Interviewer: The site on this ArsR family transcriptional regulator from Betaproteobacteria mixes greasy helical side chains with charged and polar ones. How does a 75-residue minibinder cover the former while accommodating the latter?

The target sequence is: MDDMHEVFESVARYFSVLGEPTRLRILHALCQEEKCVNGIIRVTGLAQANVSRHLGLMYQAGMLSRRREGTQIFYKVADPMYIELCRTVSMQVLGRLENAAKSGDGLRHFADDISPDPAAQVPANSRRTPPANQKEKASV

The starting binder is: SRKRRVLARARRYLDRGEPAKAARLLERFLRENPEMEGLARFGLAMVSAEGEAGITPPEEAARDLRQIIRFLERD

Backbone model:
Amino acid sequence: MDDMHEVFESVARYFSVLGEPTRLRILHALCQEEKCVNGIIRVTGLAQANVSRHLGLMYQAGMLSRRREGTQIFYKVADPMYIELCRTVSMQVLGRLENAAKSGDGLRHFADDISPDPAAQVPANSRRTPPANQKEKASV
Amino acid sequence: SRKRRVLARARRYLDRGEPAKAARLLERFLRENPEMEGLARFGLAMVSAEGEAGITPPEEAARDLRQIIRFLERD
């Protein structure tokens, strides 16, 4: 039996469920208290069909649980690990932006900082040479 | 400025060992100023949710809240 396959699948699922901006908005709406679907729609401003689709995915993945009360269904975060992951990543991103501000690049470069390794050039305030892919000389 | 006063008050709550009050004050401030600090708002909501659930010690929550305050104190 390939135990490592199940481990990798389980870990990847946690990140995959969180890797969607709409689901992060829904998580934000639910992180401090449960809400019914209409409450989630009201807080997020998202269309009902969009909310319902993502709630289904989040429920199937185990991120949310639900309970019925009369004709309404209330959702809440079932696994606090998702909240912990979001906090951890948020604190890391805040720290990166704090350090970037000390270097003169404010929040407006946030998206660029989290992009896949862009090559080269850094802003004028950089003291670094181009990325390592280039060596000045071949050899020597 | 009003931002600076709010942040100073939040820090005083943390110094008194009252991280839940600091979080509430910051949540209100960030709600009133939505376009500038969305990442701080999301991070704060996560810290608050863990504290309300009793998952994290108050000292750990206070550490995260101080980091959020430092971030917001940047002009």
């Amino acid at each position: 039996m390939d135990d490592m396959h199940e481990v990798f699948e389980s870990v990847a699922r946690y990140f995959s469920v969180l890797g969607e901006p709409t689901r992060l908005r829904i998580l934000h709406a639910l992180c401090q208290e449960e809400k019914c679907v209409n409450g989630i729609i009201r807080v997020t401003g998202l269309a009902q069909a969009n909310v319902s689709r993502h709630l289904g995915l989040m429920y199937q993945a185990g991120m949310l649980s639900r309970r019925r009360e009369g004709t309404q269904i209330f959702y809440k975060v079932a696994d606090p690990m998702y909240i912990e992951l979001c906090r951890t990543v948020s604190m890391q991103v805040l720290g990166r932006l704090e350090n970037a501000a000390k270097s003169g690049d404010g929040l407006r470069h946030f998206a660029d900082d989290i992009s896949p390794d862009p090559a080269a050039q850094v802003p004028a305030n950089s003291r670094r040479t181009p990325p390592a892919n280039q060596k000045e000389k071949a050899s020597v | 400025s009003r931002k600076r006063r709010v942040l100073a008050r939040a820090r005083r709550y943390l110094d008194r060992g009252e991280p839940a009050k600091a979080a509430r004050l910051l949540e209100r401030f960030l709600r009133e100023n939505p376009e500038m600090e969305g990442l701080a708002r999301f991070g704060l909501a996560m810290v608050s949710a863990e504290g309300e659930a009793g998952i994290t010690p108050p000292e750990e929550a206070a550490r995260d809240l101080r980091q959020i305050i430092r971030f917001l104190e940047r002009d």

Designer: It relies mostly on its third and fourth helices. They face the target's His28 and Cys31 and a stretch from Pro80 to Glu98, where Glu84 and Arg87 interrupt a largely hydrophobic surface. All structures here, and all judgments of stronger, weaker or unchanged binding, are computed rather than measured.

Interviewer: Is the E37P candidate an improvement over the starting binder?

Designer: Yes, a large predicted improvement, and it becomes the working design. Neither Glu37 nor Pro37, in a binder loop, makes steady contact with the target, so contacts don't explain the gain. Proline restricts the backbone and may steady the approach to helix 3.

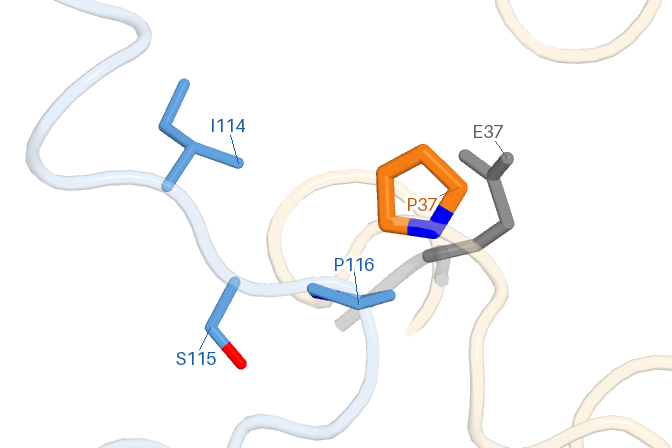
E37P near target Ile114, Ser115 and Pro116, with the old binder overlaid on the new pose, the old side chain gray, the new one orange and target residues blue. Dashes in these pictures mark polar contacts in a single prediction; a bond that most other predictions lack is treated as absent in the text.

Interviewer: Would F42S tighten or loosen the grip on the target?

Designer: Loosen it greatly, by prediction. The binder's Phe42, in helix 3, rests against target His28 and Cys86, and with serine no reliable bound arrangement emerges. A small polar group probably cannot replace the ring's broad surface.

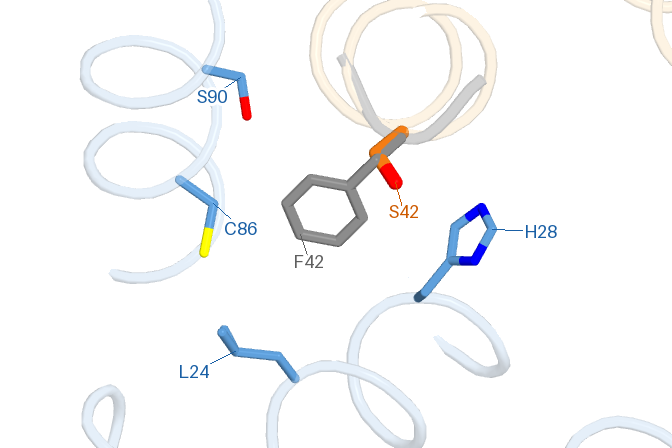
F42S overlaid on the earlier design's pose, with target Leu24, His28, Cys86 and Ser90.

Interviewer: Would you class R74K as affinity-enhancing, affinity-reducing or neutral?

Designer: Neutral in the predictions. Arg74 in binder helix 4 lies against target Glu98, while lysine only grazes that residue and target Ala101. Both are positive, and the closer packing seems to matter little. Arginine stays.

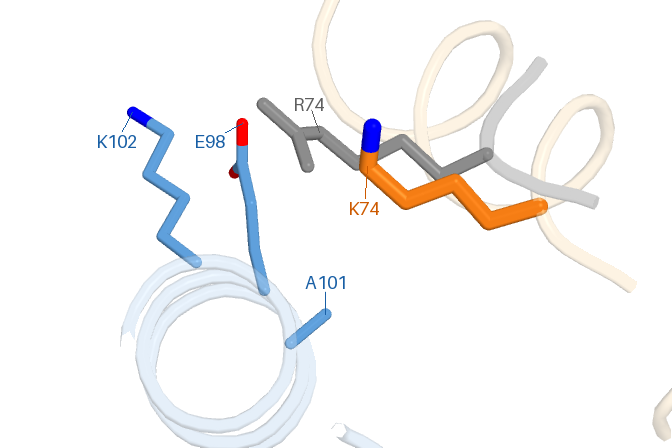
R74K with target Glu98, Ala101 and Lys102.

Interviewer: Does P34R strengthen binding?

Designer: No, computed binding stays about the same. This binder loop position has no lasting contact with the target as either proline or arginine, so the added charge apparently finds no partner. Proline remains.

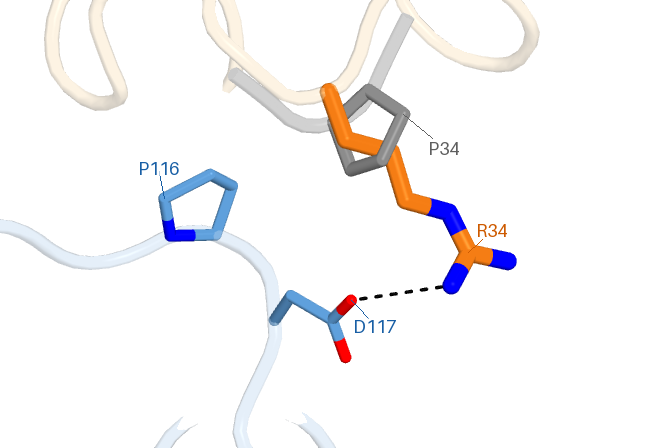
P34R with target Pro116 and Asp117.

Interviewer: What verdict would you give E50Y?

Designer: Unfavourable; predicted binding falls sharply. Glu50 in binder helix 3 forms a salt bridge with target Arg87 but sits near the like charge of target Glu84. Tyrosine keeps the packing against both and against target Ile83, yet the bridge goes, as does binder Glu52's hydrogen bond to target Gln32. The ring may be too bulky here.

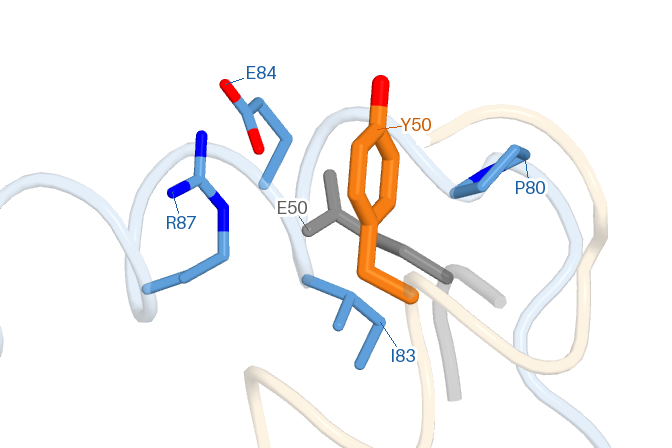
E50Y with target Pro80, Ile83, Glu84 and Arg87.

Interviewer: True or false: F71L strengthens binding.

Designer: False; modelled binding gets much weaker. Phe71 in binder helix 4 spans target Leu94 and Leu97, whereas leucine reaches only Leu94. New contacts elsewhere, including binder Arg74 against target Ala101, don't compensate, which suggests that the ring's reach matters.

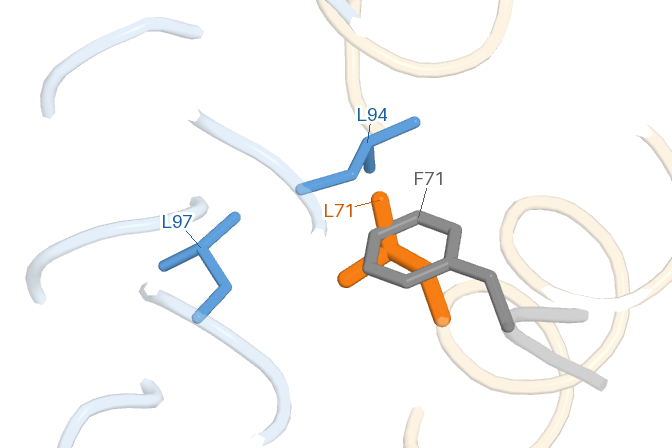
F71L with target Leu94 and Leu97.

Interviewer: Does E50A improve on the working design?

Designer: Yes, it's a predicted improvement, and it is carried forward. Alanine gives up the salt bridge and only brushes target Ile83, Glu84 and Arg87, while binder Val47 gains contact with target Met91. Relief of repulsion from Glu84 may help, although binder Glu60 now lies near that charge. Tyrosine also removes the acid, so small size probably matters too.

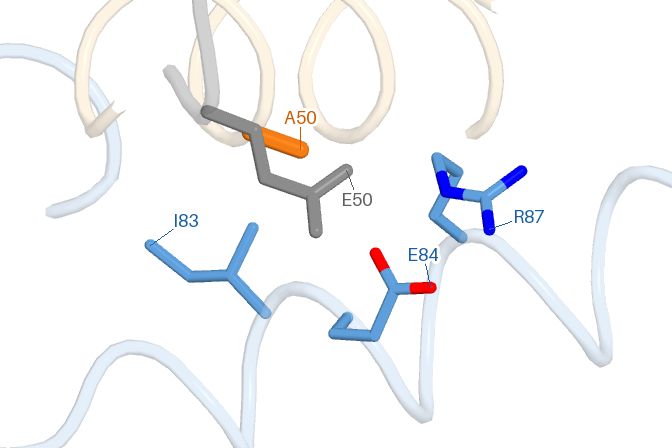
E50A with target Ile83, Glu84 and Arg87.

Interviewer: Would A49L together with I68V tighten or loosen the hold?

Designer: Loosen it considerably, as modelled. In binder helix 3, Leu49 meets target Cys31 and Ile83 just as alanine does, and in helix 4, Val68 still meets target Met91. But the binder shifts, its Met46 leaving target His28 and its Glu52 losing the hydrogen bond to target Gln32. Crowding by leucine is plausible, though neither mutation is isolated.

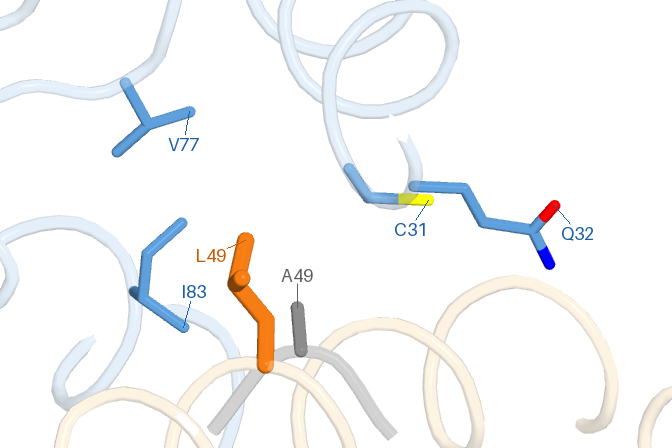
A49L with target Cys31, Gln32, Val77 and Ile83.

Interviewer: How would you classify A45S for affinity?

Designer: Neutral, by computation. Ala45 in binder helix 3 skims target His28 and Cys31, and serine adds a hydrogen bond to that histidine. The bond may only repay the cost of taking the hydroxyl out of water. Alanine stays.

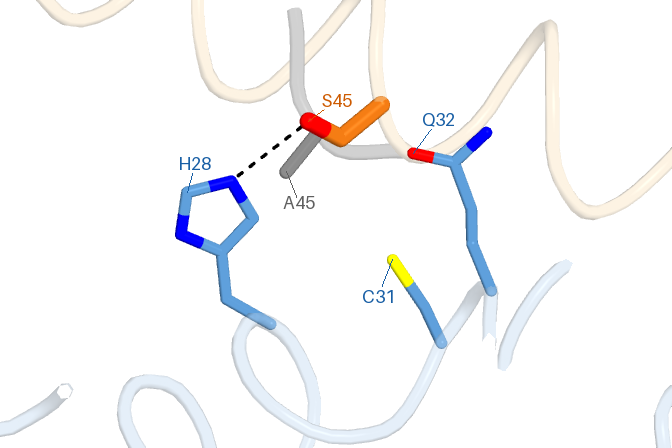
A45S with target His28, Cys31 and Gln32.

Interviewer: Does F42Y make binding stronger?

Designer: No, predicted binding gets weaker. Tyrosine keeps the ring against target His28 and Cys86 and also reaches Ser90, but binder Met46 loses contact with target Ile83. The extra hydroxyl may disturb a close fit.

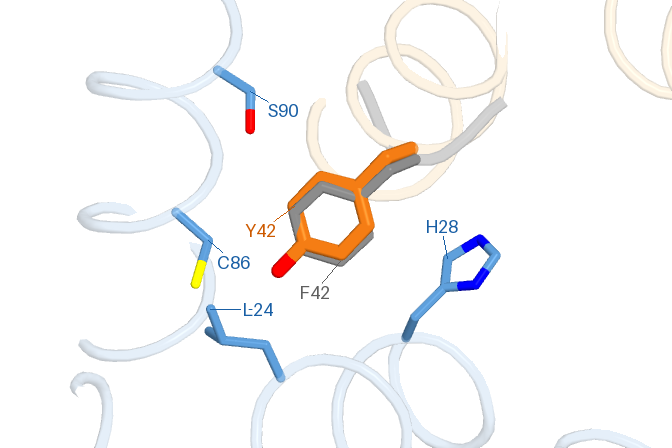
F42Y with target Leu24, His28, Cys86 and Ser90.

Interviewer: What's the verdict on D64R?

Designer: Strongly unfavourable for expected binding. Asp64 in binder helix 4 makes a salt bridge with target Arg87 and touches target Met91. With arginine, the complex can't be placed with confidence, plausibly because an attractive pair becomes two positive charges.

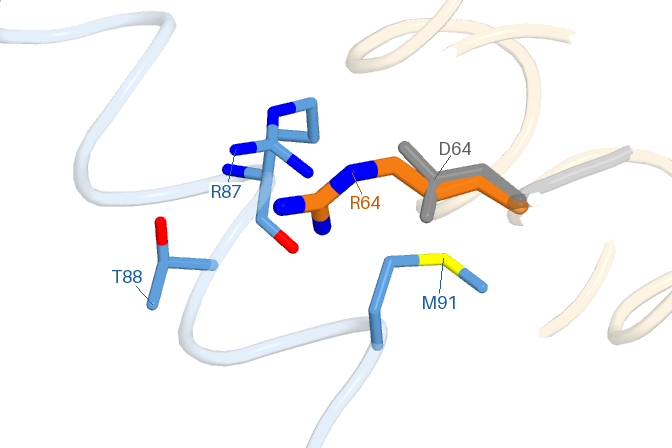
D64R overlaid on the earlier design's pose, with target Arg87, Thr88 and Met91.

Interviewer: True or false: Q67T improves binding.

Designer: False; computed binding is essentially unchanged. Gln67 in binder helix 4 leans on target Met91 and hydrogen-bonds to its backbone. The shorter threonine scarcely reaches target Met91, Leu94 and Gly95, so that bond looks dispensable. The working design keeps glutamine.

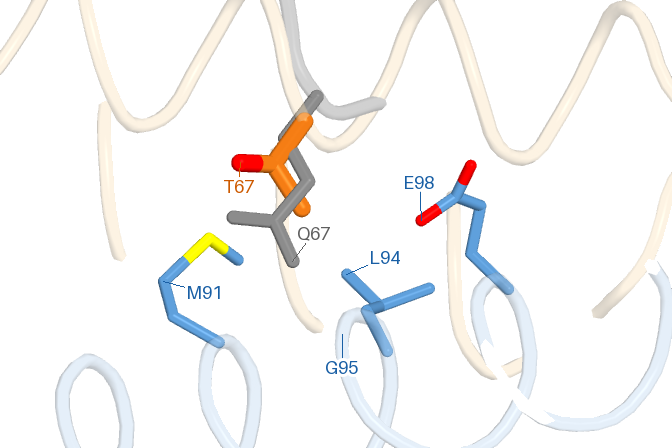
Q67T with target Met91, Leu94, Gly95 and Glu98.

Interviewer: Is the D64W candidate an improvement?

Designer: No, it's predicted to be a big step backward. Tryptophan lies against target Arg87 and Met91 but cannot make aspartate's salt bridge, and binder Glu60 loses its own bridge to Arg87. Taken with D64R, this suggests that the position needs its negative charge.

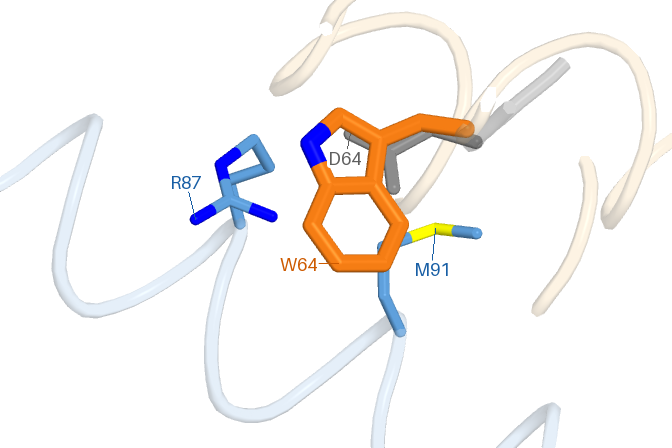
D64W with target Arg87 and Met91.

Interviewer: Would M46F make the grip tighter or looser?

Designer: Looser, in the prediction. Met46 in binder helix 3 nestles among target His28, Cys31, Ile83, Cys86 and Arg87. Phenylalanine keeps those neighbours and adds target Leu27, but the binder shifts. A flexible chain probably fits this hollow better than a rigid ring.

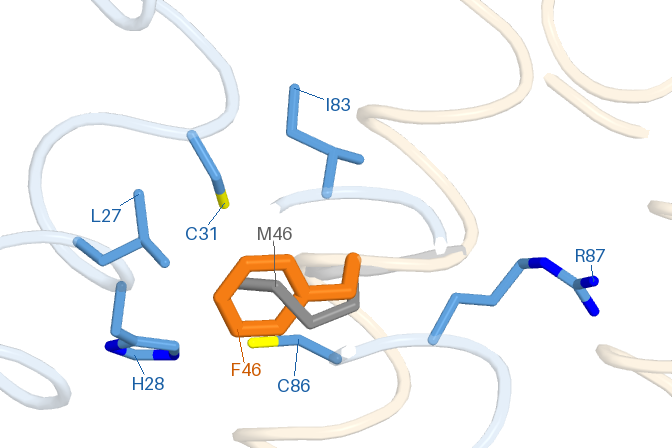
M46F with target Leu27, His28, Cys31, Ile83, Cys86 and Arg87.

Interviewer: Is F42L affinity-enhancing, affinity-reducing or neutral?

Designer: Affinity-reducing, by a large predicted margin. Leucine retains phenylalanine's contact with target His28 but loses target Cys86. Being hydrophobic seems insufficient here: alongside serine and tyrosine, this points to a need for a flat ring with no added hydroxyl.

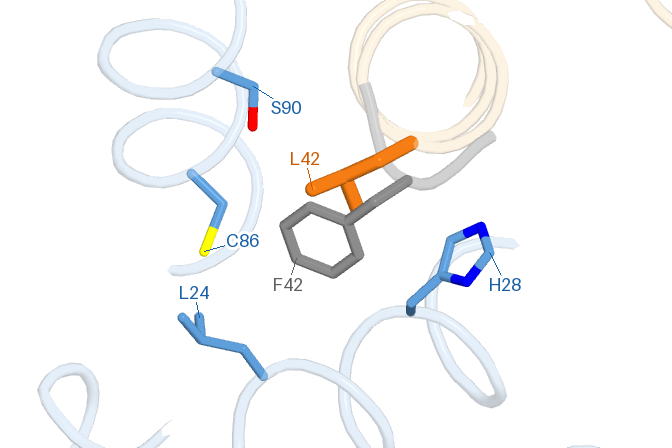
F42L with target Leu24, His28, Cys86 and Ser90.

Interviewer: Does combining I55R and Q67F strengthen binding?

Designer: No, modelled binding is far weaker. Arg55, in a binder loop, touches target Pro80 and Glu84 as isoleucine does. Binder Phe67 trades glutamine's hydrogen bond for packing across target Met91, Leu94 and Gly95. Meanwhile binder Thr56 gains a hydrogen bond to target Glu84, and binder Arg70 stops resting on target Glu98. These contacts don't clearly explain the drop, and neither mutation can be blamed alone.

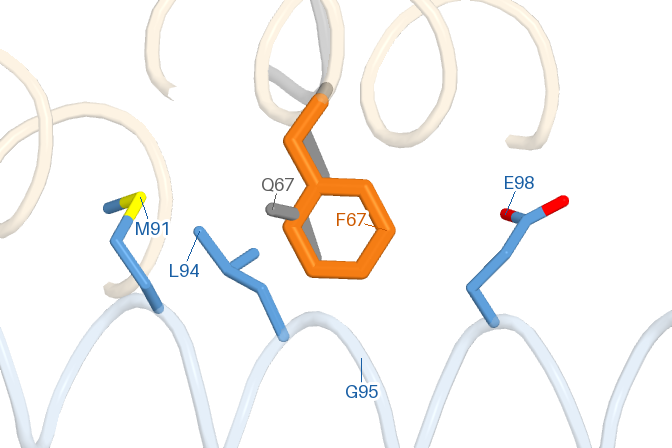
Q67F with target Met91, Leu94, Gly95 and Glu98.

Interviewer: What verdict does T56L with D75Q receive?

Designer: Favourable; predicted binding goes up, and both enter the working design. In a binder loop, Thr56 only grazes target Glu84 and Arg87, whereas leucine settles against Arg87, perhaps along its hydrocarbon stem. At the binder's end, Gln75 brushes target Ala132, where aspartate has no steady contact. The pose also moves, and binder Glu60 loses both its bridge to Arg87 and its like-charge approach to Glu84. The credit belongs to the pair.

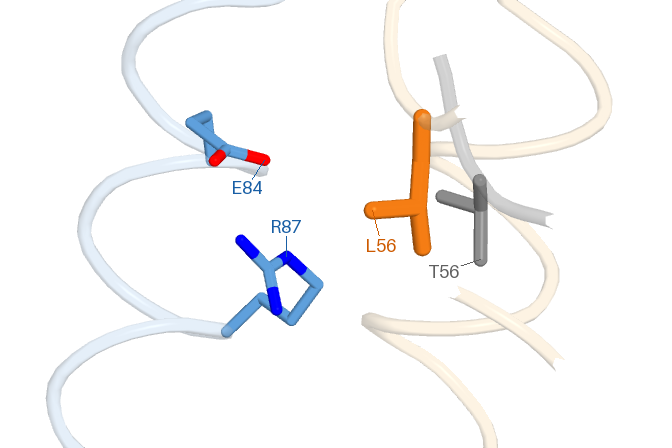
T56L with target Glu84 and Arg87.

Interviewer: True or false: Q67L plus Q75E strengthens binding.

Designer: False; expected binding hardly changes. Binder Gln67 now lies against target Met91 and Leu94, and leucine extends that to Gly95 and Glu98. But the binder shifts, its Arg70 loses the salt bridge to target Glu98, and its Glu75 lacks the faint touch on target Ala132. Gains and losses may cancel, and both glutamines stay.

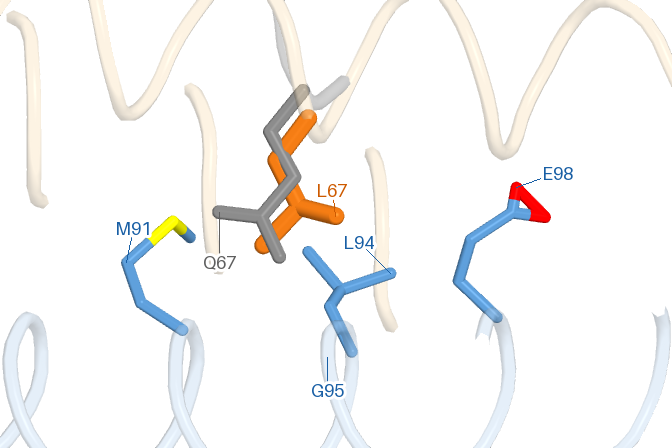
Q67L with target Met91, Leu94, Gly95 and Glu98.

Interviewer: Is V47Y an improvement over the working design?

Designer: No, it's a predicted step backward. Val47 in binder helix 3 sits against target Arg87 and Met91, while tyrosine, despite its size, only skims Arg87. The binder moves, its Arg41 leaves target His28, and its Glu60 returns to target Glu84 and Arg87. The ring probably doesn't fit valine's space.

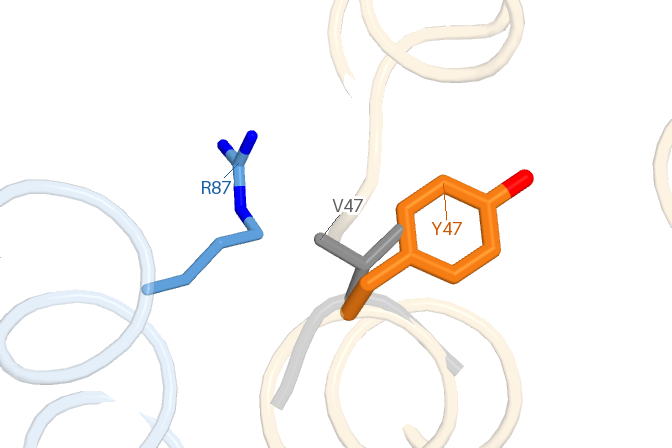
V47Y with target Arg87, the old binder overlaid on the new pose.

Interviewer: Which candidate is best overall?

Designer: The one carrying E37P, E50A, T56L and D75Q. Its predicted binding is far better than the starting binder's, and its interface is modelled with confidence.

Its sequence is: SRKRRVLARARRYLDRGEPAKAARLLERFLRENPEMPGLARFGLAMVSAAGEAGILPPEEAARDLRQIIRFLERQ

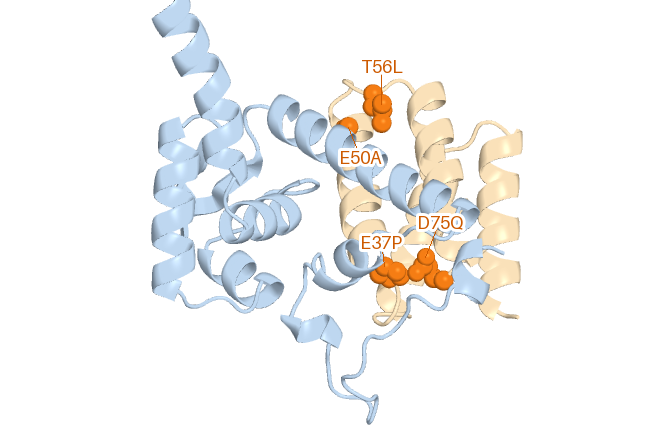
The whole final complex, with the target pale blue, the binder pale orange and side chains that differ from the start as orange spheres.

Interviewer: So what does this target want from a binder?

Designer: The predictions favour closely fitted hydrophobic side chains with a well-placed acid. On binder helix 3, that means Phe42 against target His28 and Cys86, flexible Met46 in the neighbouring hollow, and compact Val47 against target Arg87 and Met91. On helix 4, it means Asp64 paired with target Arg87, and Phe71 spanning target Leu94 and Leu97.

Around that core, they favour a small residue at binder position 50 and proline at 37, with Leu56 and Gln75 supported only together. Binder positions 34, 45, 67 and 74 each tolerate a substitution without benefiting from it.

They argue against shrinking either of those phenylalanines, replacing the acid at binder position 64 with a base or a bulky ring, and putting aromatic residues at 46, 47 or 50. Touching more of the target is no guarantee: the binder's Tyr42 and Phe46 each reach an additional target residue, and both lower predicted binding.